# The interface between a nanobody and a bacterial S24/S26-type peptidase domain

The binder covers a patch of the target where a helix near the start of the chain lies beside several β-strands. The patch is mixed in character. Aromatic and aliphatic side chains make up much of it, asparagines cluster toward one end of the helix, and the strands offer exposed backbone that a binder loop can pair with. The target is a peptidase S24/S26A/S26B/S26C domain-containing protein from Bacteria, and the sequence shown may be one domain of it. The binder is a nanobody, a single antibody domain that makes contact mainly through three loops, CDR1, CDR2 and CDR3. Structures and outcomes alike are computed here; nothing has been measured.

Target sequence: MRVNYSYFIKNIINNKDITVFSDENTTSMNPFIVGKVKLIVSNCRMSDLKIGDICVIIFDTGELVCHRIIFCSENQIVTKGDNGLHYDWATYKKDLVGKVKKIFYDSYYLDMENSRNCLLNIIMVVLSKLKITKKQYINLYQKIKNNIIFFLQKIITKLYKKSLIN

Starting nanobody sequence: QVQLQESGGGLVQAGGSLRLSCAAAGRITDTYVFGWFRQAPGKEREFVGTMNLESGSTYYADSVKGRFIISRDNAKNTVYLQMNSLKPEDTAVYYCAATNGLLRLRRNKVYWGQGTQVTVSS

The predicted pose of the binder on its target:
Amino acid sequence: MRVNYSYFIKNIINNKDITVFSDENTTSMNPFIVGKVKLIVSNCRMSDLKIGDICVIIFDTGELVCHRIIFCSENQIVTKGDNGLHYDWATYKKDLVGKVKKIFYDSYYLDMENSRNCLLNIIMVVLSKLKITKKQYINLYQKIKNNIIFFLQKIITKLYKKSLIN
Amino acid sequence: QVQLQESGGGLVQAGGSLRLSCAAAGRITDTYVFGWFRQAPGKEREFVGTMNLESGSTYYADSVKGRFIISRDNAKNTVYLQMNSLKPEDTAVYYCAATNGLLRLRRNKVYWGQGTQVTVSS
């Protein structure tokens, strides 16, 4: 039975930015998000979301997941981890925690609303979608292709504008 | 860890009032959000209301709004549910729940009490 966790989330958000933490075991957004980060997440309407944005959502398992939007419409979004091979299930307003506006590392952060970073988000959508497979088994060609895409994702990640923490 | 203990349930006539208590023990901080849920026989557990300890913000299900009030004791780790104008439809086992508002990716832990029975006679 799914716990009514969304009612707790609603009270936690309370029309303000919230903090969500990751750890080194969270790899679904590799290589874009690697290791421990602090995510600043804002409450938003579904209409405020665009392709390439990063959001926090609640999966059917009750887990909080940070993934990239690859499709959006008025009443639903589809997300995918940058490291994943499959689309996530469609997400509706009740399962959306919010949009990631800042990603904090130890000495710097990424402002996800910065125009350069927004453009790079679109490139990451393209790269992420190239990893998608409908097969249960990945052949050697697909493994080589995915390694090349992962390398390109690392290059694009290095191009994001970093802001210093003081 | 966190342990929750509900009390204050009982039998009451329609139109009456009861106050439920949820005493929390363990590592509780003001970052926690408390919730009240209820489960009638043969039904799924349903939301009643929540309170954010830090902000004091509360939210209620439409079915109880205006009749139920969540409060806390500033000196104790205790949250209350004041239930007024009770109806037979309010008959259920009432559960206290709590979670830390400092969220993590993956499953965040929700602590549950064992429940307290509220019976509203017509």

Residues are numbered sequentially along each chain shown, not by an antibody numbering scheme. On the target, the helix contributes Y5, Y7, F8, I9, K10, N11 and I12, and the strands contribute I18 to F21, L39 and G62 to C66. In the starting model, the binder's CDR1 and CDR2 sit over the helix, with V33, T50, S57 and Y59 gathered around N11. CDR3 reaches the strands, where L103 and L105 pair with the backbone of F21 and R106 pairs with that of L64.

## CDR3 along the target's strands

The first variant combines L105F and N108T in CDR3. In the starting design, L105 sits among V20, S22, L39, L64, V65 and C66 of the target and pairs through its backbone with F21, while N108 rests against Y5. The variant is predicted to bind more weakly than the start, which remains the best design so far. F105 keeps all those contacts and adds F21 and V56, and T108 still lies against Y5. Leucine may already fill this greasy site, leaving a bulkier ring little to gain, but the two mutations are not separated.

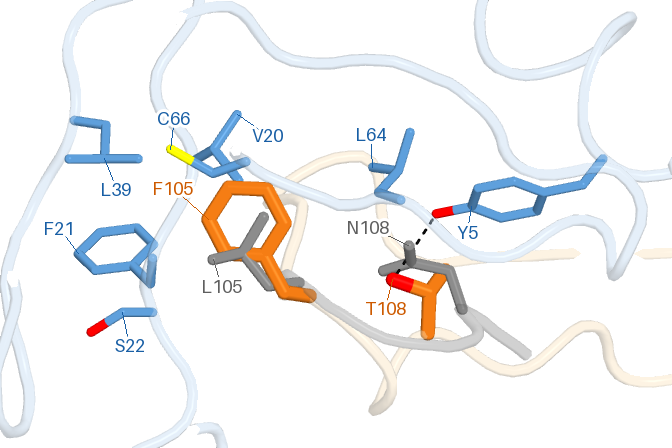
Close-up of L105F and N108T, with the old side chains in gray, the new ones in orange and target residues, including Y5, V20, F21, L39 and L64, in blue. Here and below, any dashes link polar atoms that lie close in one sampled model; the description keeps to bonds found in a majority of the models.

## CDR2 around N11

The next variant carries S57A. S57 lies in CDR2 and holds the target's N11 twice, through a backbone hydrogen bond and through its side chain. Replacing it is predicted to stabilize the complex, so S57A is carried forward. A57 keeps the backbone hydrogen bond and gives up the other. A plausible reading is that the serine hydroxyl gains little from N11 beyond what it loses by leaving water.

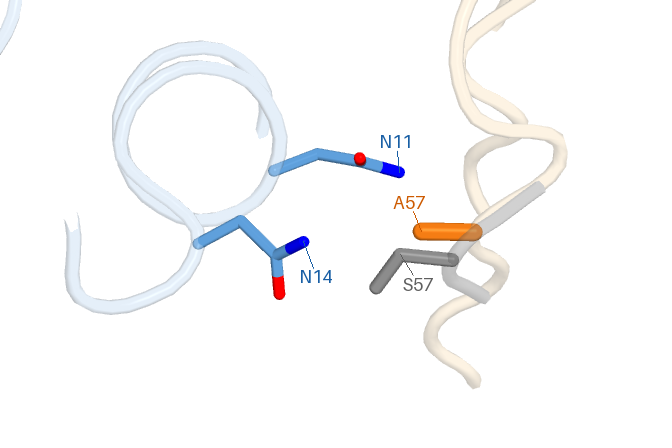
Close-up of S57A beside the target's N11 and N14.

T50A tests a neighboring CDR2 position. In the best design so far, T50 touches F8 and N11 of the target and forms a hydrogen bond with N11. The mutation brings a predicted loss, and T50 is retained. A50 has no lasting contact with the target, and the damage spreads: V33 moves off N11, A57 loses its backbone hydrogen bond there, and T99 leaves Y5. Alanine has no hydroxyl with which to replace threonine's hydrogen bond, which probably accounts for part of the loss.

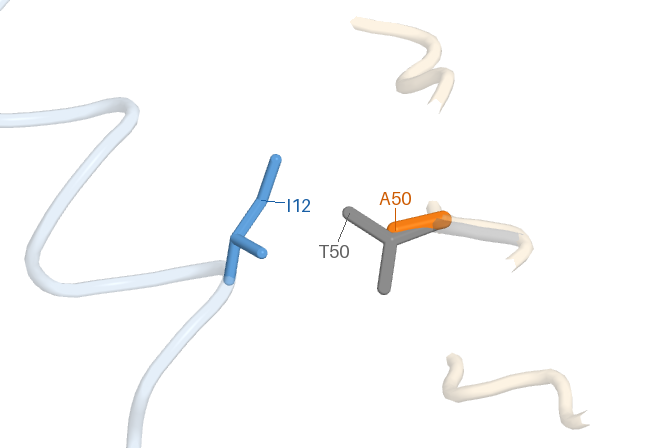
Close-up of T50A near the target's I12, with the old binder laid onto the new pose.

## CDR3 from its base to its middle

Two CDR3 mutations, A97Y and L105F, are made together. A97 has only a light contact with the target's F8, whereas L105 is buried among V20, S22, L39, L64, V65 and C66 and pairs with F21. The combination is predicted to destabilize the complex severely, and neither mutation is kept. The model no longer places the binder reliably, so there are no new contacts to interpret. Tyrosine is far larger than alanine and may not fit close to F8, but the pair cannot be divided into separate effects.

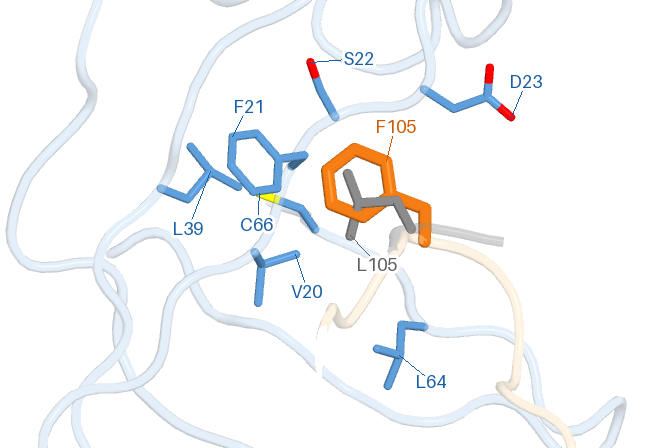
Close-up of L105F among target residues V20, F21, S22, D23, L39, L64 and C66.

R106G concerns the residue next to L105. In the best design so far, R106 pairs backbone to backbone with the target's L64, and its long side chain makes no lasting contact. The variant is predicted to bind more tightly, and R106G joins S57A in the best design so far. G106 preserves the pairing with L64. This suggests that the position works through its backbone and that the arginine side chain was contributing little, although the contacts do not show why removing it helps.

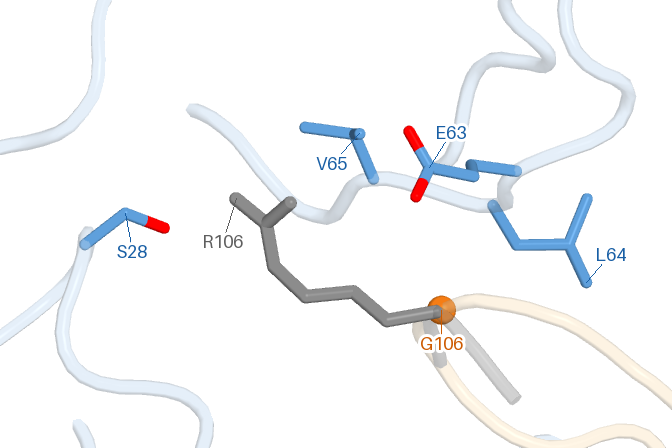
Close-up of R106G near the target's S28, E63, L64 and V65.

T99I lies nearer the base of CDR3, where T99 rests against Y5 and F8 of the target. On its own, the mutation is predicted to weaken binding, and T99 stays. I99 touches the same two aromatics. Around it, N108 gains a backbone hydrogen bond to Y5 but loses its side-chain packing there, and L105 withdraws from L64. The larger isoleucine may be disturbing its neighbors without reaching anything new.

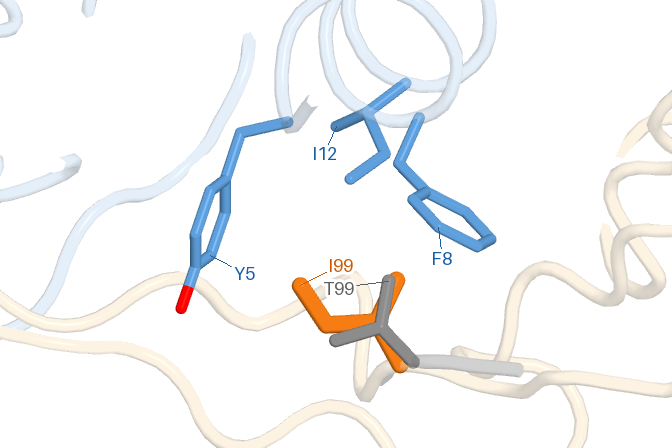
Close-up of T99I against the target's Y5, F8 and I12.

## CDR1 and CDR2 over the helix

G35D places a charged side chain at the end of CDR1, where G35 only grazes the target's F8. The predicted loss is large, and the glycine is kept. D35 holds no lasting contact of its own. V33 gives up N11, and T50 loses both F8 and its hydrogen bond with N11. Glycine has no side chain, so the likeliest cause is that even a modest one crowds this spot and pushes the neighboring residues away.

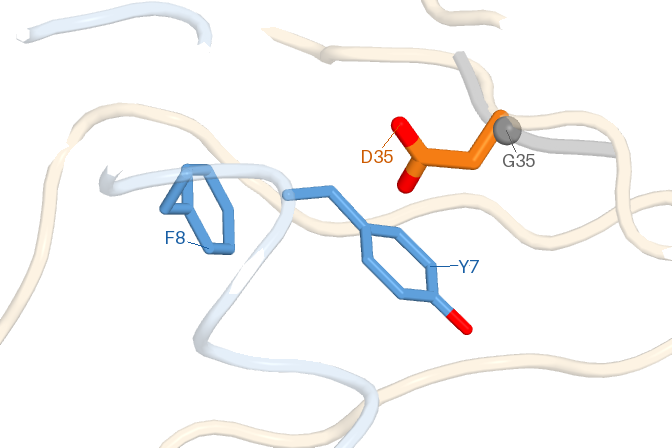
Close-up of G35D near the target's Y7 and F8.

A57S puts serine back at position 57, now alongside G106. A57 contacts the target through its backbone hydrogen bond to N11. The variant is predicted to bind much more weakly than the best design so far, which keeps alanine. S57 retains the bond to N11 and adds a hydrogen bond to N14, while L102 separates from F21 and V110 from F8. As with the earlier change at this position, an extra polar contact does not seem to repay its cost. The contacts do not account for the size of the loss.

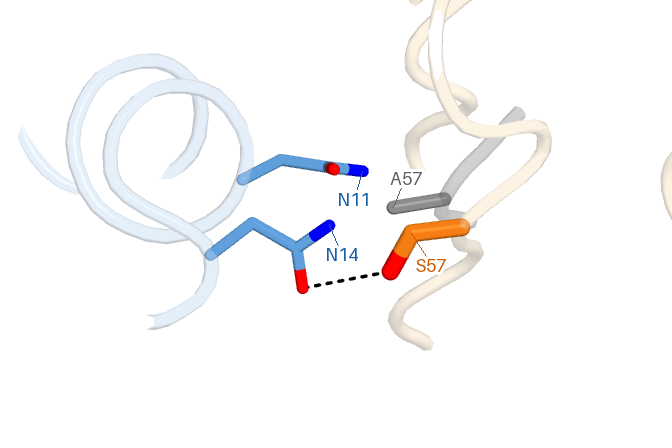
Close-up of A57S beside the target's N11 and N14.

## The tip of CDR3 and the floor of CDR1

G101D and R104V are made together at the tip of CDR3. G101 lies lightly against I12 and T19 of the target, and R104 has similarly slight contact with V20, F21 and L64. Together they are predicted to destabilize the complex strongly, and both original residues remain. D101 still brushes T19 but not I12, and V104 keeps the same faint contacts as the arginine. Such small differences do not explain so large a loss, nor do they show which mutation matters more.

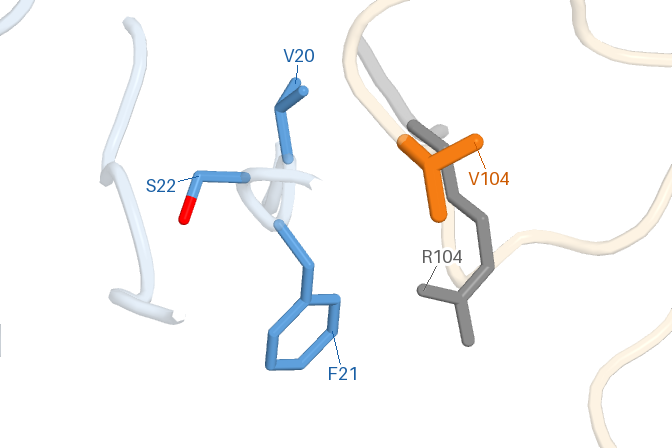
Close-up of R104V near the target's V20, F21 and S22.

G35M returns to the CDR1 glycine that grazes F8, this time with a long, greasy side chain. It too brings a large predicted loss, and G35 is retained. M35 makes good contact with F8, N11 and I12, and R104 forms a salt bridge with the target's D23. In exchange, T50 loses F8 and its hydrogen bond with N11, and A57 loses its backbone hydrogen bond there. As with aspartate, the added bulk probably displaces CDR2, even though methionine suits the greasy surface better.

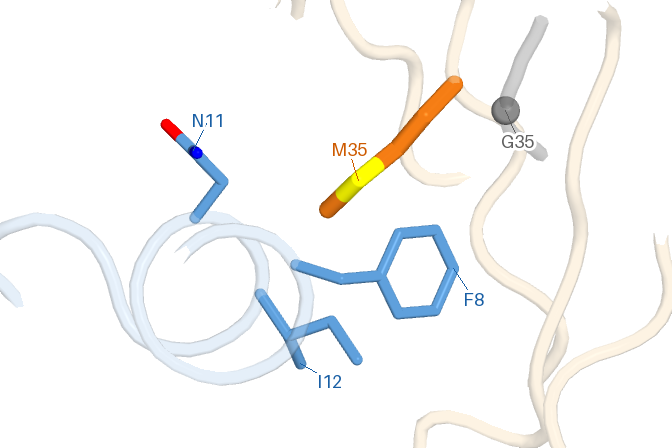
Close-up of G35M against the target's F8, N11 and I12.

## The leucines of CDR3

L102E and L103I change adjacent CDR3 leucines. L102 lies against the target's F21. L103 reaches Y5, I9, I12, V20 and L64, and its backbone pairs with T19 and F21. The double variant is predicted to bind more weakly, and both leucines stay. E102 remains against F21, but I103 keeps only I9, V20 and the pairing with F21, and V33 moves off N11. The lost greasy contact at position 103 is a likely contributor, though a charged glutamate against a phenylalanine may contribute as well.

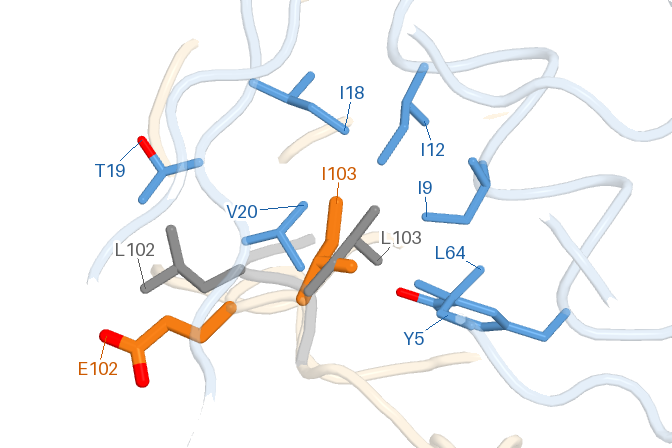
Close-up of L103I and L102E near target residues including Y5, I9, I12, T19, V20 and L64.

T99I and L102E come next as a pair. T99 touches Y5 and F8 of the target, and L102 touches F21. This combination is also predicted to destabilize the complex, so neither mutation is adopted. I99 holds F8 but loses Y5, while E102 stays against F21. T99I alone already carries a predicted loss in this same background, so the result does not isolate what glutamate does.

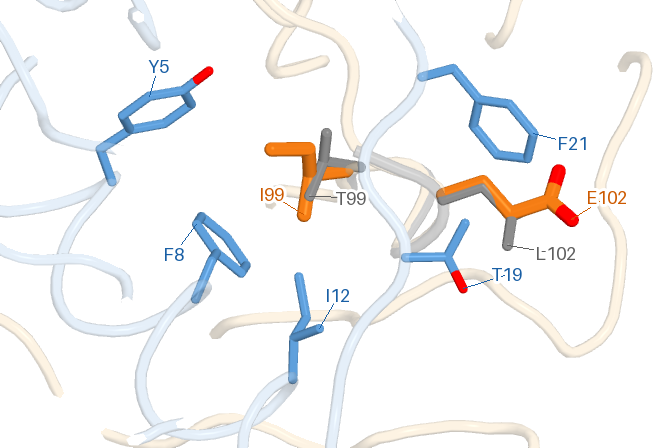
Close-up of T99I and L102E near the target's Y5, F8, I12, T19 and F21.

## CDR2 beyond N11, and the backbone pairing at L64

N52W replaces a small polar CDR2 residue that has only light contact with N11 and I12 of the target. It is predicted to bind more weakly, and N52 is kept. The tryptophan is far from idle: its side chain forms a hydrogen bond with the backbone of I12 and covers I12, K16 and I18, and F47 gains N11. Yet V33 loses both F8 and N11, and T50 loses F8. The bulky ring seems to win its own contacts at the expense of those nearer the center.

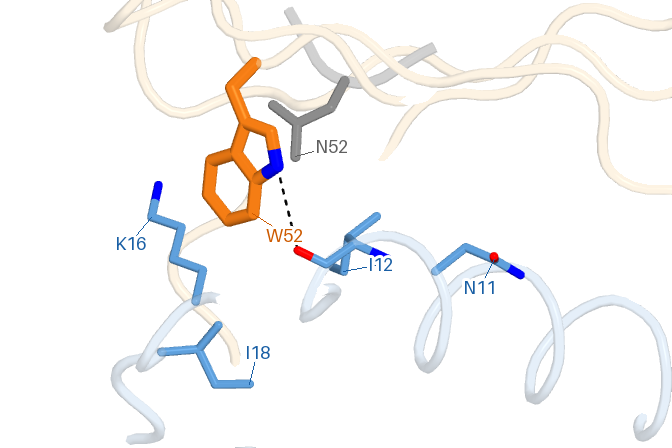
Close-up of N52W over the target's N11, I12, K16 and I18.

G106F gives a large side chain to the CDR3 position that pairs with L64 through its backbone. The result is a predicted loss, and glycine stays. F106 keeps the pairing and adds contact with the target's N25. A greasy ring against a polar asparagine probably gains little, which agrees with the earlier sign that this position needs no side chain.

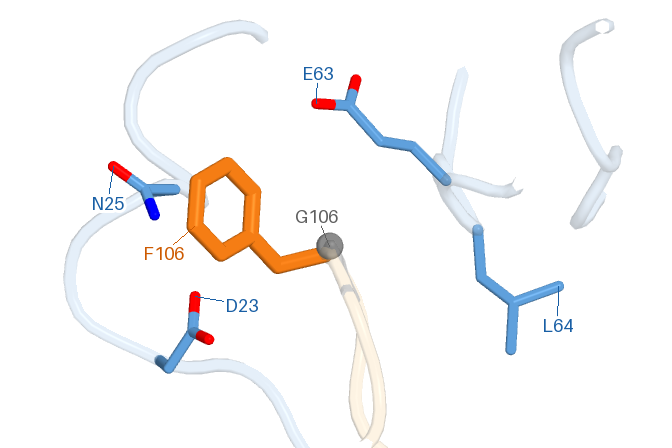
Close-up of G106F near the target's D23, N25, E63 and L64.

## Both arms of CDR3

T99I appears again, now with R107P. T99 rests against Y5 and F8 of the target, and R107 lies along E63. Together the two are predicted to stabilize the complex, and both are carried forward with S57A and R106G. I99 keeps Y5 and F8, while P107 touches G62 and E63 only lightly. N108 now forms backbone hydrogen bonds with Y5 and G62, and R104 settles on F21, although L103 gives up V20 and L64. Since T99I alone weakens predicted binding in the same background, the gain appears to depend on R107P, perhaps because the rigid proline favors a loop shape that suits isoleucine. R107P alone is untested.

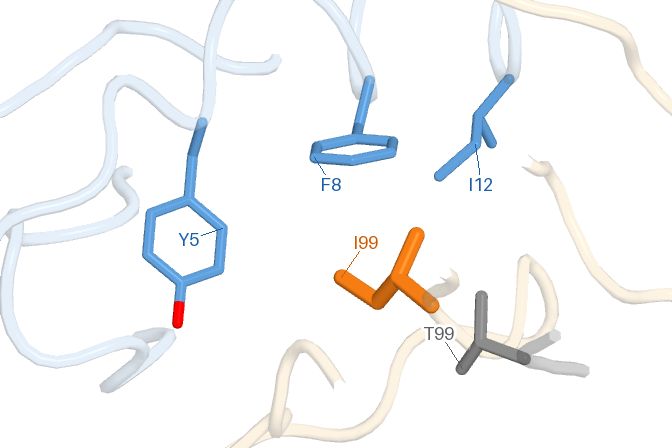
Close-up of T99I against the target's Y5, F8 and I12.

## The polar edge of CDR2 and the base of CDR3

N52D returns to the CDR2 asparagine that lightly touches N11 and I12, changing it to an acid of similar size. The variant is predicted to bind far more weakly, and N52 stays. D52 has no lasting contact with the target. T50 separates from N11, A57 loses its backbone hydrogen bond there, and Y59 trades K10 for N14. New contacts from L103 to V20 and from P107 to E63 do not compensate. The added negative charge, with no positive partner among its contacts, is a likely cause.

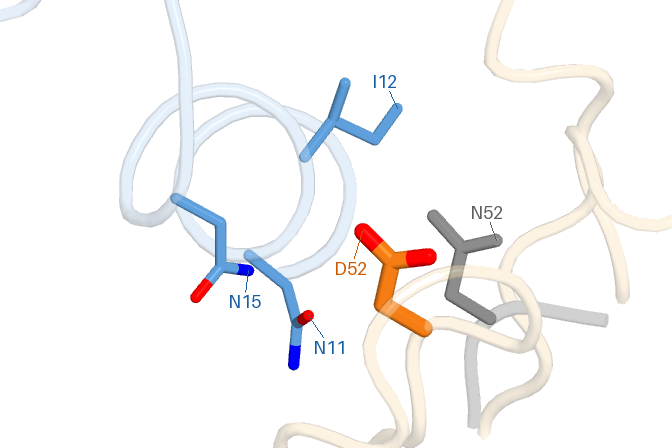
Close-up of N52D near the target's N11, I12 and N15.

V110I enlarges a greasy residue at the base of CDR3, where V110 lies against Y5 and F8 of the target. Predicted binding is essentially unchanged, and valine is kept. I110 holds both aromatics and also reaches V3, while A97 comes into contact with F8. The extra bulk is evidently tolerated, but the added contact may be too slight to matter.

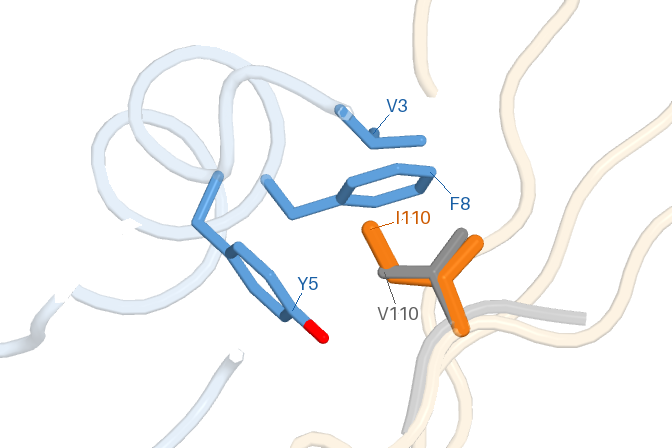
Close-up of V110I near the target's V3, Y5 and F8.

Y59L removes an aromatic residue from CDR2. Y59 covers K10 and N11 of the target and forms a hydrogen bond with N14. The mutation is predicted to destabilize the complex greatly, and tyrosine stays. L59 touches only K10. L103 gains L64, but N108 loses its backbone pairing with G62. Leucine has neither the hydroxyl nor the aromatic ring of tyrosine, which plausibly explains much of the loss at this polar end of the helix.

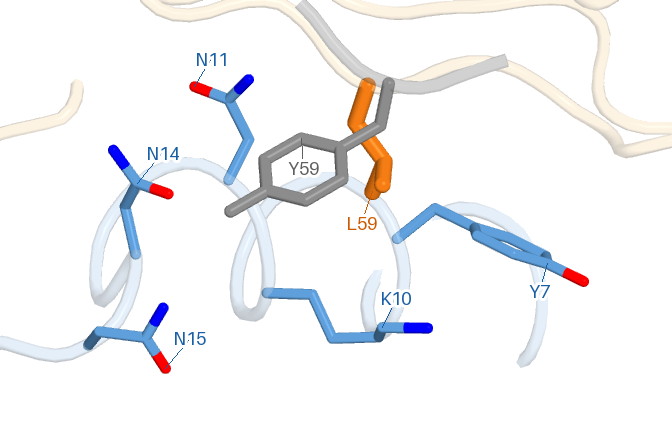
Close-up of Y59L near the target's Y7, K10, N11, N14 and N15.

The overall best design therefore carries S57A, T99I, R106G and R107P, and is predicted to bind far more tightly than the start.

Best design sequence: QVQLQESGGGLVQAGGSLRLSCAAAGRITDTYVFGWFRQAPGKEREFVGTMNLESGATYYADSVKGRFIISRDNAKNTVYLQMNSLKPEDTAVYYCAAINGLLRLGPNKVYWGQGTQVTVSS

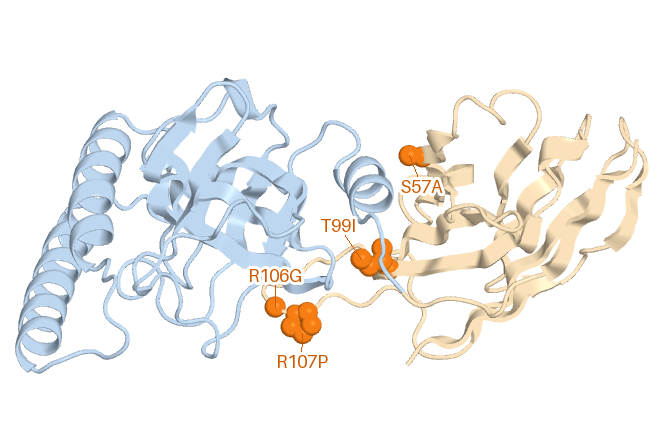
The whole final complex, with the target in pale blue, the binder in pale orange and the side chains that differ from the start as orange spheres.

## What this surface asks of a binder

The predictions favor a binder that grips the helix around F8 and N11 while threading CDR3 along the strands. Over the helix, position 50 wants threonine, whose hydroxyl can engage N11, and position 59 wants tyrosine, which offers both a ring and a hydroxyl. Position 57 does better with alanine than with serine, in both directions of the exchange. Position 35 should remain glycine, since an acid and a greasy side chain both fare badly there. Position 52 favors asparagine over either a bulky ring or a negative charge.

Along the strands, position 105 appears to want leucine, and 102 and 103 probably do too, although each was changed only alongside another residue. Position 106 serves through its backbone and favors glycine over arginine or phenylalanine. Isoleucine at 99 is favored only together with proline at 107. Position 110 accepts valine or isoleucine equally well. The evidence for small or original residues at 97, 101, 104 and 108 is weaker, because those mutations were never isolated.

The broader lesson is to avoid judging a mutation by its own new contacts. Methionine at 35, tryptophan at 52 and phenylalanine at 106 all touch more of the target, yet all are predicted to weaken binding. On this surface, the predictions favor side chains that leave the contacts at N11 and the backbone pairing with F21 and L64 undisturbed.